Scientist: The target is a bacterial DUF2188 domain-containing protein: MAEKKPAVHTVPNKDGGWDNKQDGKTISHHPTKAAAEESGRRAAKQDKTEHRIHNKDGKISNANSYGNDPIPPKDKN

The starting nanobody, numbered sequentially, is: QLQLVESGGGLVQAGGSMRLSCAASRNITHYDLGWHRQAPGKQRELVAKILDDYIFYADSVKGRFTISRDNTKNTVYLQMNSLKVEDTAVYYCAARSYYSPDLYWGQGTQVTVSS

The predicted pose of the binder on its target:
């Protein structure tokens, strides 16, 4: 039975740089948002799950869903 | 199904403090949690959110509001200090599972700040 994989979150780090988080754990840290997004995208693609990018203004820029979920519009929540 | 119930709202004078609570019907460890608010005639806006150790605050509340969570009590909190009249709104708890795009909302609790 395939287990559903949790979303990958790309978030700012309060001490600088950007983190990718999955299932409550930091899976990578990068000095730039672009590097973190690229790494997070690969992780989400590998796990066939959603990639949620949290911008510094709090808005979520949705990159892609690689599972059965549709690609959501730019998140206003 | 995740159910969220807010409490702690009410009437408070400007400069005062208030603590909102949001009780969840299930364990919240694997959820993004947040507080939103909607003033009369305005769109609902994000106030604060917490994901693991990542915390975000809207500029209008930074330094005055603190979001926290207690996973053992399935509860998320919003401590509001130095309240202003413009903080008057219905406050909503929101949660999104790590495992699906579903977004769950509470019923809201009214916060009224009088001058």
């Amino acid at each position: 039975m395939a287990e559903k994989k949790p979303a990958v979150h790309t978030v700012p780090n309060k001490d600088g740089g950007w983190d990718n988080k999955q299932d409550g754990k930091t899976i990578s840290h990068h000095p730039t948002k672009a590097a973190a997004e690229e790494s997070g995208r690969r992780a989400a693609k590998q796990d066939k799950t959603e990639h949620r990018i949290h911008n510094k203004d709090g808005k979520i820029s949705n990159a892609n869903s690689y599972g059965n979920d549709p690609i959501p519009p730019k998140d206003k929540n | 199904q995740l159910q969220l119930v807010e409490s702690g709202g009410g009437l408070v004078q400007a400069g005062g403090s208030m603590r909102l609570s949001c009780a969840a019907s299930r364990n919240i460890t694997h959820y993004d949690l947040g507080w939103h608010r909607q003033a009369p005639g305005k769109q609902r806006e994000l106030v604060a959110k917490i994901l693991d150790d990542y915390i975000f605050y809207a500029d209008s509340v930074k330094g005055r509001f603190t979001i926290s969570r207690d996973n053992t009590k399935n509860t998320v909190y919003l401590q509001m200090n130095s309240l202003k009249v413009e903080d008057t709104a219905v406050y909503y708890c929101a949660a999104r599972s790590y495992y699906s795009p579903d977004l769950y909302w509470g019923q809201g609790t009214q916060v009224t700040v009088s001058s």

All structures and binding effects here are predicted rather than measured.

Would you keep the nanobody variant with R96->L and P101->S, or drop it?

Colleague: Drop it; predicted binding suffers. In CDR3, leucine still rests against target R52 and removes a like-charge pairing, while position 101 only grazes the target either way. However, salt bridges disappear between binder D32 and target R52, and between binder D52 and target K21, which may explain the loss.

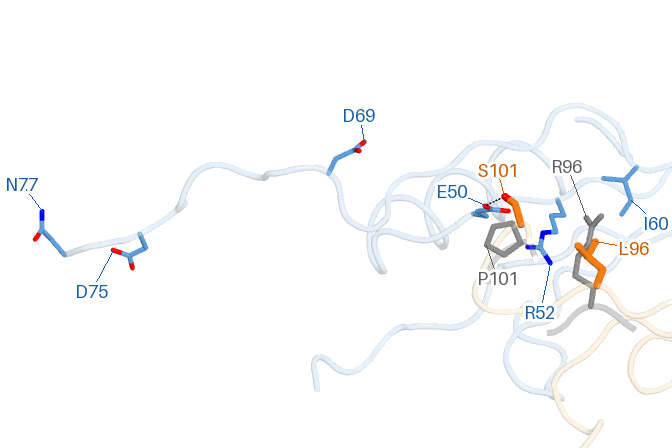
R96->L and P101->S are shown with old side chains gray, new ones orange, and target residues, including E50, R52 and I60, blue. Throughout, dashed lines are the polar contacts of just the one model drawn; the description keeps to bonds found in a majority of the models.

Scientist: Does the variant with P101->S alone lose affinity?

Colleague: No, predicted affinity is preserved. Serine, like proline, only skims target E50 and R52. That points to R96->L as the likely cause of the previous loss. The start remains the running best.

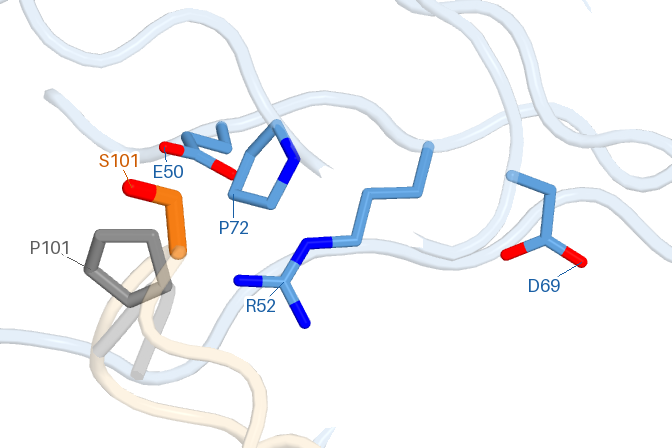
P101->S is shown with target E50, R52, D69 and P72.

Scientist: Say what L51->T with D52->W does to the interaction.

Colleague: The pair greatly loosens the modelled interaction, leaving no reliable pose. In CDR2, L51 lay against target H9 and K21, while D52 paired with target K21 and touched G24. Losing both nonpolar packing and a complementary charge could explain it, but neither mutation can be singled out.

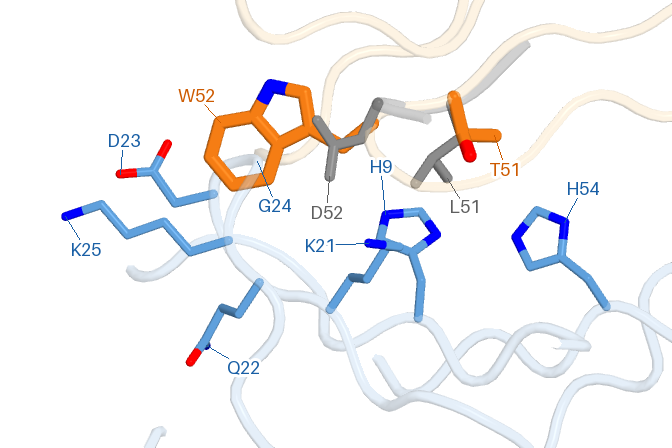
L51->T and D52->W are overlaid on the earlier pose, with target H9, K21 and G24.

Scientist: Would you keep or drop Y99->D?

Colleague: Drop it; computed binding suffers, and the binder's placement becomes uncertain. This CDR3 tyrosine lay along target K5 and P6, with a backbone hydrogen bond to K4 and a hydrogen bond to D23. Aspartate may be repelled by target D23 despite the nearby lysines.

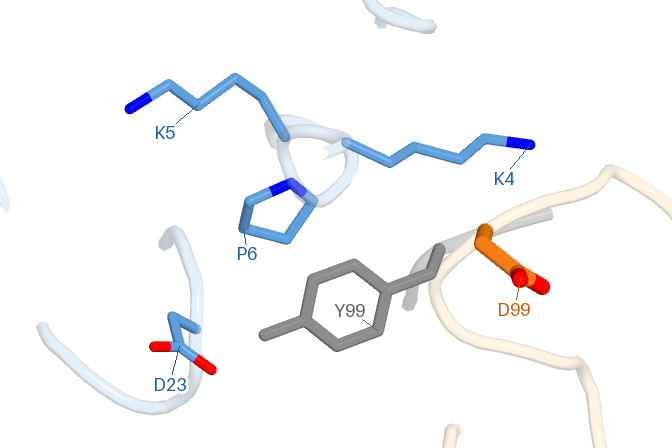
Y99->D is shown with target K4, K5, P6 and D23.

Scientist: Does the L103->E variant lose affinity?

Colleague: Yes, predicted affinity is lost. Neither residue at this CDR3 position touches the target consistently. Binder D52 loses its salt bridge to target K21, though the local contacts don't explain why.

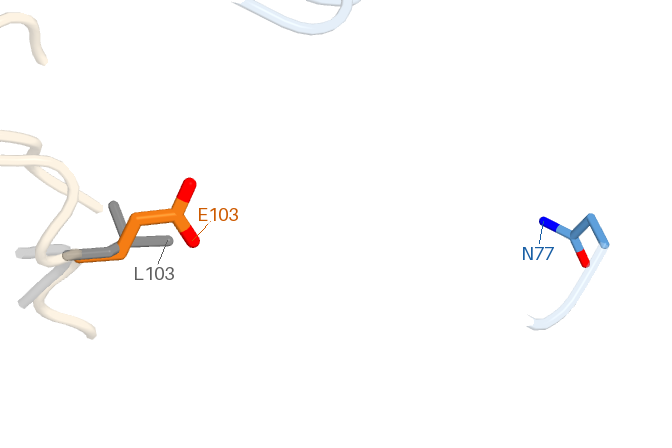
L103->E is shown with target N77.

Scientist: Say what F56->N does to the interaction.

Colleague: It loosens the predicted interaction severely, and no dependable pose emerges. The CDR2 ring covered target D57 and G58. Glycine leaves its backbone accessible to a flat ring, and a small polar asparagine probably cannot replace that packing.

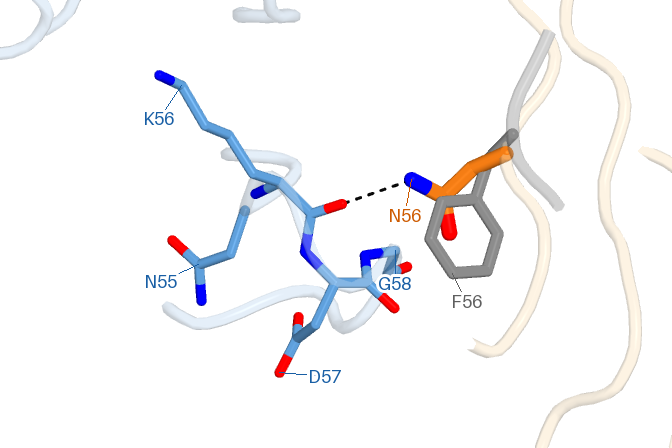
F56->N is shown with target N55, K56, D57 and G58.

Scientist: Would you keep or drop Y98->D?

Colleague: Keep it; predicted binding improves, making this the running best. The CDR3 tyrosine touched target D23 and shared a backbone-to-backbone hydrogen bond with A7. Aspartate retains that bond, meets target P6, hydrogen-bonds to H9 and forms a salt bridge with R52. This polar fit apparently outweighs the hydrogen bond lost between binder H30 and target D23.

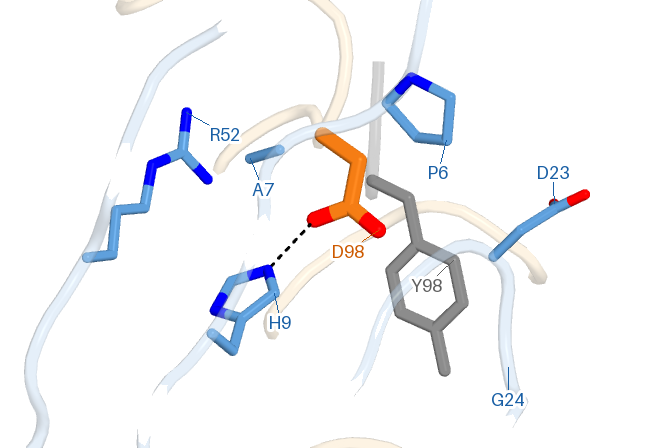
Y98->D is shown with target P6, A7, H9, D23 and R52.

Scientist: Does the D102->N variant lose affinity?

Colleague: No, computed affinity is preserved. Neither side chain holds a lasting target contact from this CDR3 position, so the charge seems dispensable. The running best keeps D102.

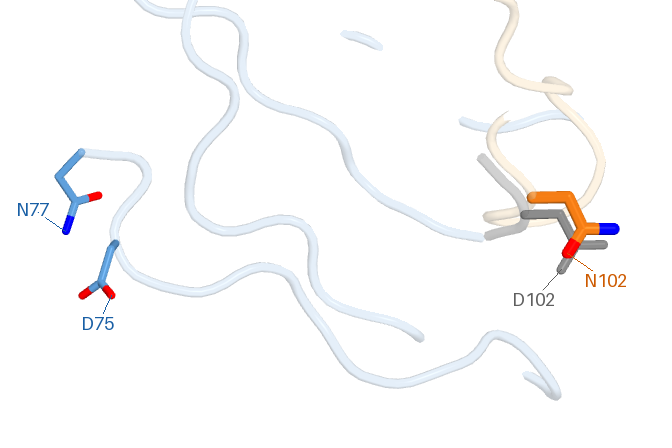
D102->N is shown with target D75 and N77.

Scientist: What does R96->W do to the interaction?

Colleague: Nothing notable; the modelled interaction holds. Tryptophan removes the positive charge beside target R52, stays against it, and reaches target I60 and P73. Binder H30 also regains its bond to target D23. The added contacts bring no clear benefit, so the running best is unchanged.

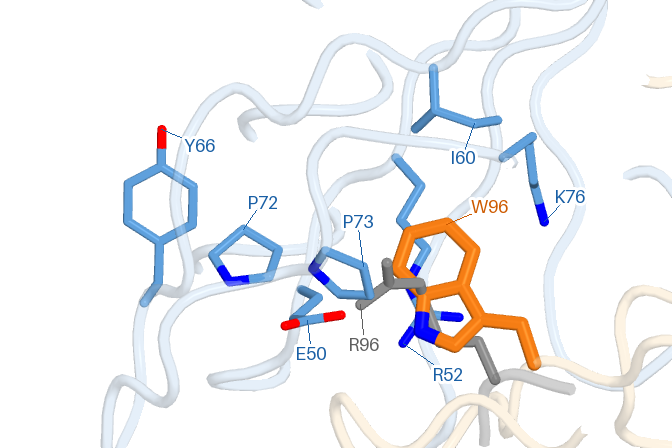
R96->W is shown with target R52, I60 and P73.

Scientist: Would you keep or drop D32->E together with R96->W?

Colleague: Keep both; predicted binding improves, giving a new running best. Tryptophan lies against target R52 and I60 without arginine's like charge. It was neutral alone, so the CDR1 glutamate appears to make the difference. The contacts don't show how: either acid only brushes target H9 and H54, and binder D52 loses its bridge to target K21.

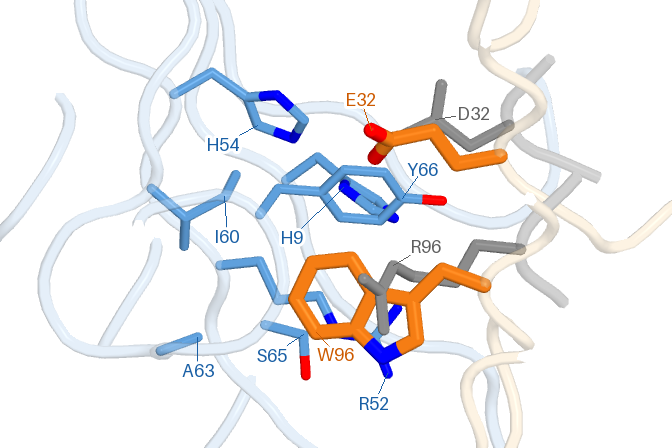
D32->E and R96->W are shown with target H9, R52, H54 and I60.

Scientist: Does the D98->I variant lose affinity?

Colleague: Yes, predicted affinity falls sharply. Isoleucine preserves the contact with target P6 and the backbone bond to A7, but loses the hydrogen bond to H9 and the salt bridge with R52. That suggests the carboxylate is what makes aspartate valuable here.

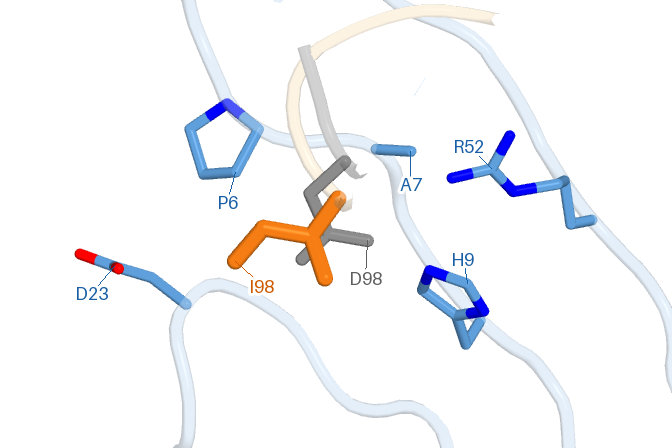
D98->I is shown with target P6, A7, H9 and R52.

Scientist: Say what F56->V does to the interaction.

Colleague: It greatly loosens the computed interaction. Valine still meets target G58 but no longer reaches D57. Taken with the asparagine result, this suggests the site needs the ring's breadth as well as its nonpolar character.

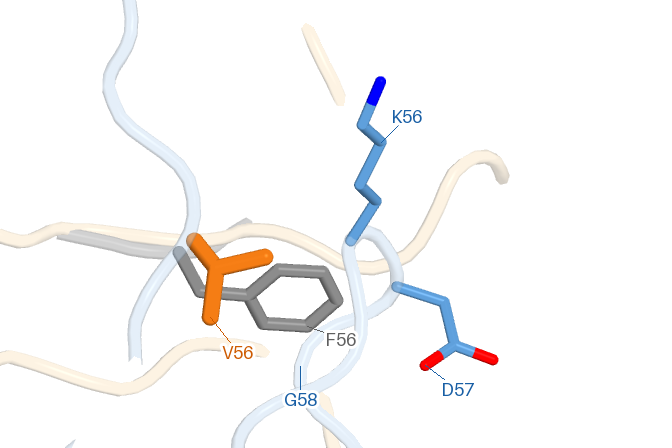
F56->V is shown with target K56, D57 and G58.

Scientist: Would you keep or drop Y99->A?

Colleague: Either way; predicted binding hardly shifts, and the running best retains tyrosine. Alanine gives up the contacts with target K4, K5 and P6, and the binder moves. Binder E32 gains a salt bridge to target R52 and contact with H54, while binder W96, S97 and D98 each lose a contact. The rearrangement may compensate, and it hints that Y99->D suffered more from its charge than from the missing ring.

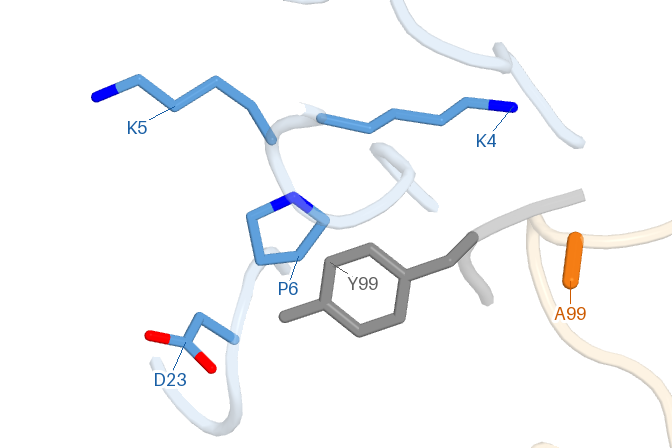
Y99->A is shown with target K4, K5, P6 and D23.

Scientist: Does the L103->Y variant lose affinity?

Colleague: No, modelled affinity is preserved. Leucine scarcely reached target K76, whereas tyrosine hydrogen-bonds to target R52 in a shifted pose. Binder E32 and D52 gain salt bridges, but binder D98 and S97 lose their links to target R52. The exchanges appear to cancel, and L103 stays.

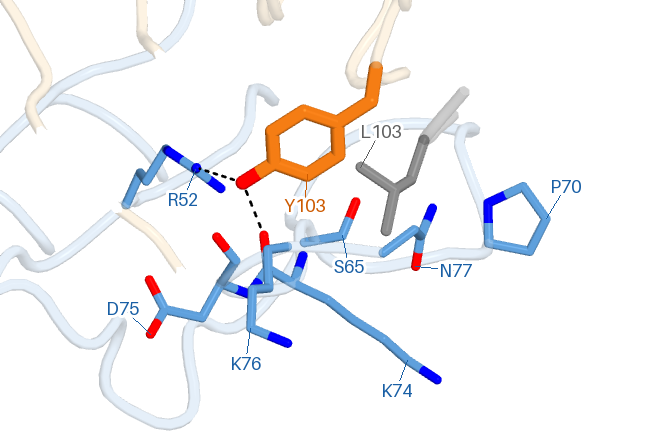
L103->Y is shown with target R52, K74 and K76.

Scientist: Say what P101->S does to the interaction in the present running best.

Colleague: It tightens the predicted interaction and is carried forward. Proline grazed target E50 and R52, and serine grazes only E50, so direct contacts explain little. Binder D52 recovers its bridge to target K21, perhaps because a more flexible CDR3 lets the binder settle differently. Since this mutation was neutral in the starting design, its effect seems to depend on the surrounding sequence.

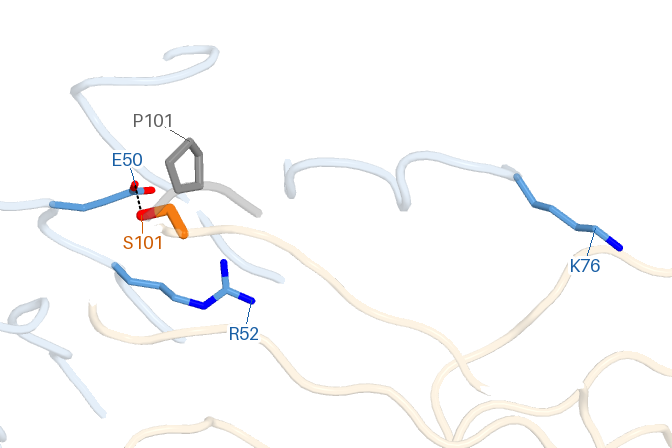
P101->S is shown with target E50, R52 and K76.

Scientist: Would you keep or drop the variant with E32->D and D98->Y?

Colleague: Drop it; computed binding suffers badly. In the running best, binder E32 now forms a salt bridge with target R52, which aspartate loses. Tyrosine at 98 keeps the backbone bond to target A7, but leaves P6 and merely rests against H9 instead of hydrogen-bonding to it. Both reversions may contribute.

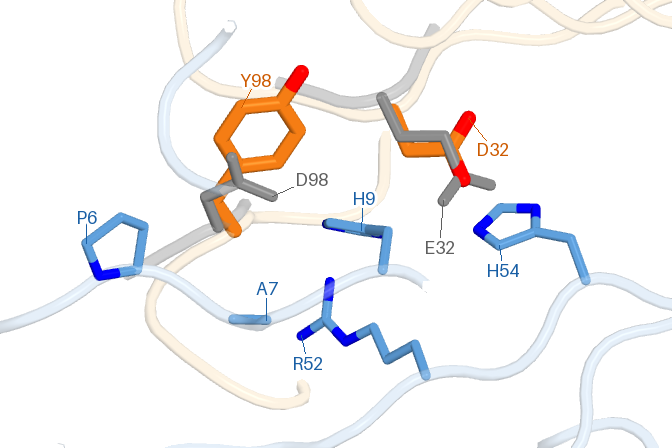
E32->D and D98->Y are shown with target P6, A7, H9, R52 and H54.

Scientist: Does the W96->I variant lose affinity?

Colleague: Yes, predicted affinity is lost. Tryptophan spanned target A7, H9 and R52, while isoleucine meets only P73. New links from binder S101 and D102 to target K74 and K76, respectively, don't make up for it. As with leucine earlier, a smaller aliphatic side chain may cover this surface poorly.

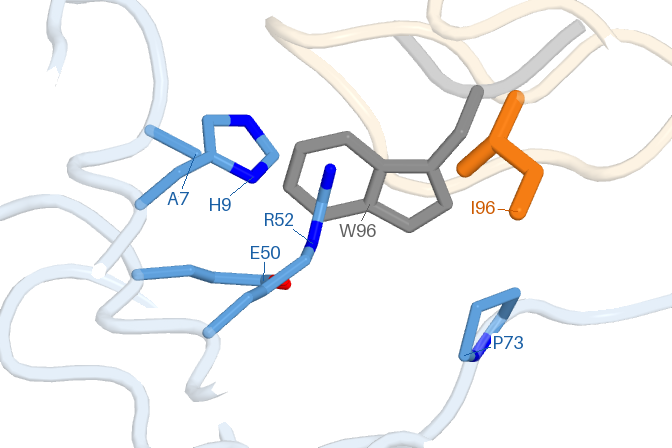
W96->I is shown with target A7, H9, R52 and P73.

Scientist: What does Y54->S with Y99->R do to the interaction?

Colleague: The pair loosens the modelled interaction drastically. In CDR2, Y54 covered target V11, P12 and H54, whereas serine hardly reaches V11 and K21. Arginine at 99 keeps contact with target P6 and pairs with D23, but leaves K4 and K5. Binder D52 also loses its hold on target K21 and G24. Because position 99 tolerated alanine, Y54->S is a plausible cause, though no variant isolates it.

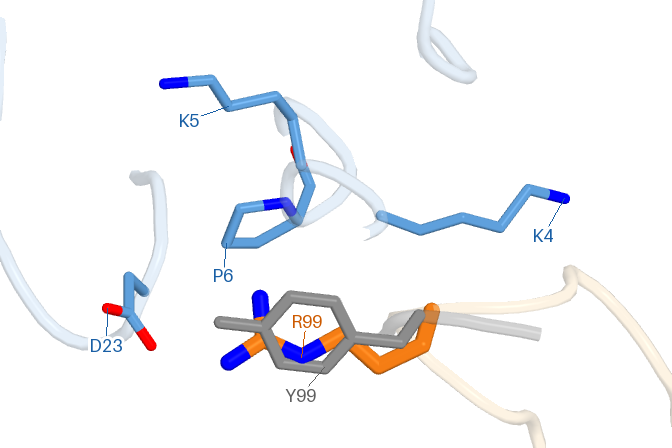
Y99->R is shown with target K4, K5, P6 and D23.

Scientist: Would you keep or drop E32->D alone?

Colleague: Drop it; predicted binding suffers. Aspartate has the same charge but is one methylene shorter, and it loses the bridge to target R52, only skimming H9 and H54. Reach therefore seems to matter. The loss is smaller than with D98->Y added, which supports a contribution from each position.

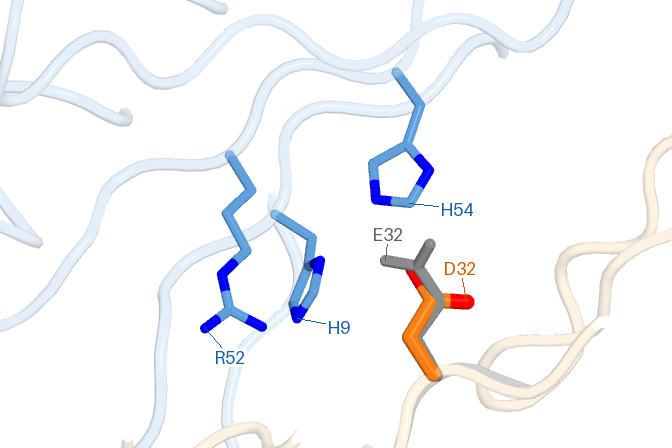
E32->D is shown with target H9, R52 and H54.

Scientist: Which design is best overall?

Colleague: The one carrying D32->E, R96->W, Y98->D and P101->S. It is predicted to bind far better than the start, with a confidently modelled interface.

Its sequence is: QLQLVESGGGLVQAGGSMRLSCAASRNITHYELGWHRQAPGKQRELVAKILDDYIFYADSVKGRFTISRDNTKNTVYLQMNSLKVEDTAVYYCAAWSDYSSDLYWGQGTQVTVSS

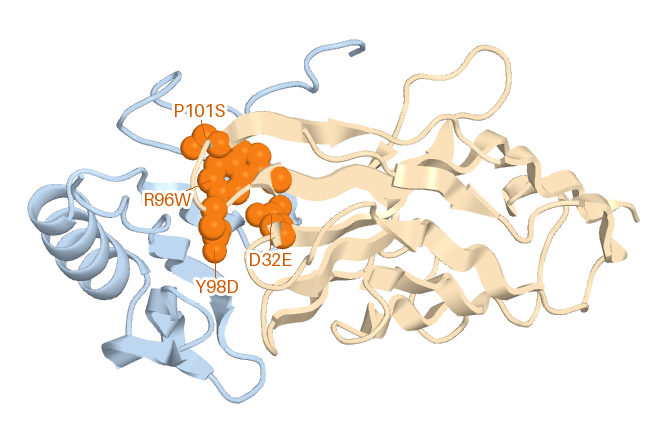
The final complex is shown with the target pale blue, the binder pale orange, and side chains that differ from the start as orange spheres.

Scientist: What does this target want from a binder?

Colleague: The predictions favor well-placed acids around target R52 and H9: glutamate at binder position 32 to reach the arginine, and aspartate at 98 to hydrogen-bond to the histidine while its backbone pairs with target A7. At 96 they favor a large side chain such as tryptophan. Serine at 101 helps once those residues are present.

In CDR2, they favor a broad ring at 56 over target D57 and G58, and probably another at 54 over target V11, P12 and H54. The best model also retains binder L51 against target H9, binder D52 and D53 paired with target K21, binder K49 bonded to target H54 and G58, and framework L46 against target G58, though none of these is tested alone.

The predictions argue against shrinking binder F56, putting isoleucine or tyrosine at 98, shortening E32, using smaller aliphatic residues at 96, or replacing L51 and D52 together. They also favor acids only in particular places, since adding one at 99 or 103 weakens computed binding.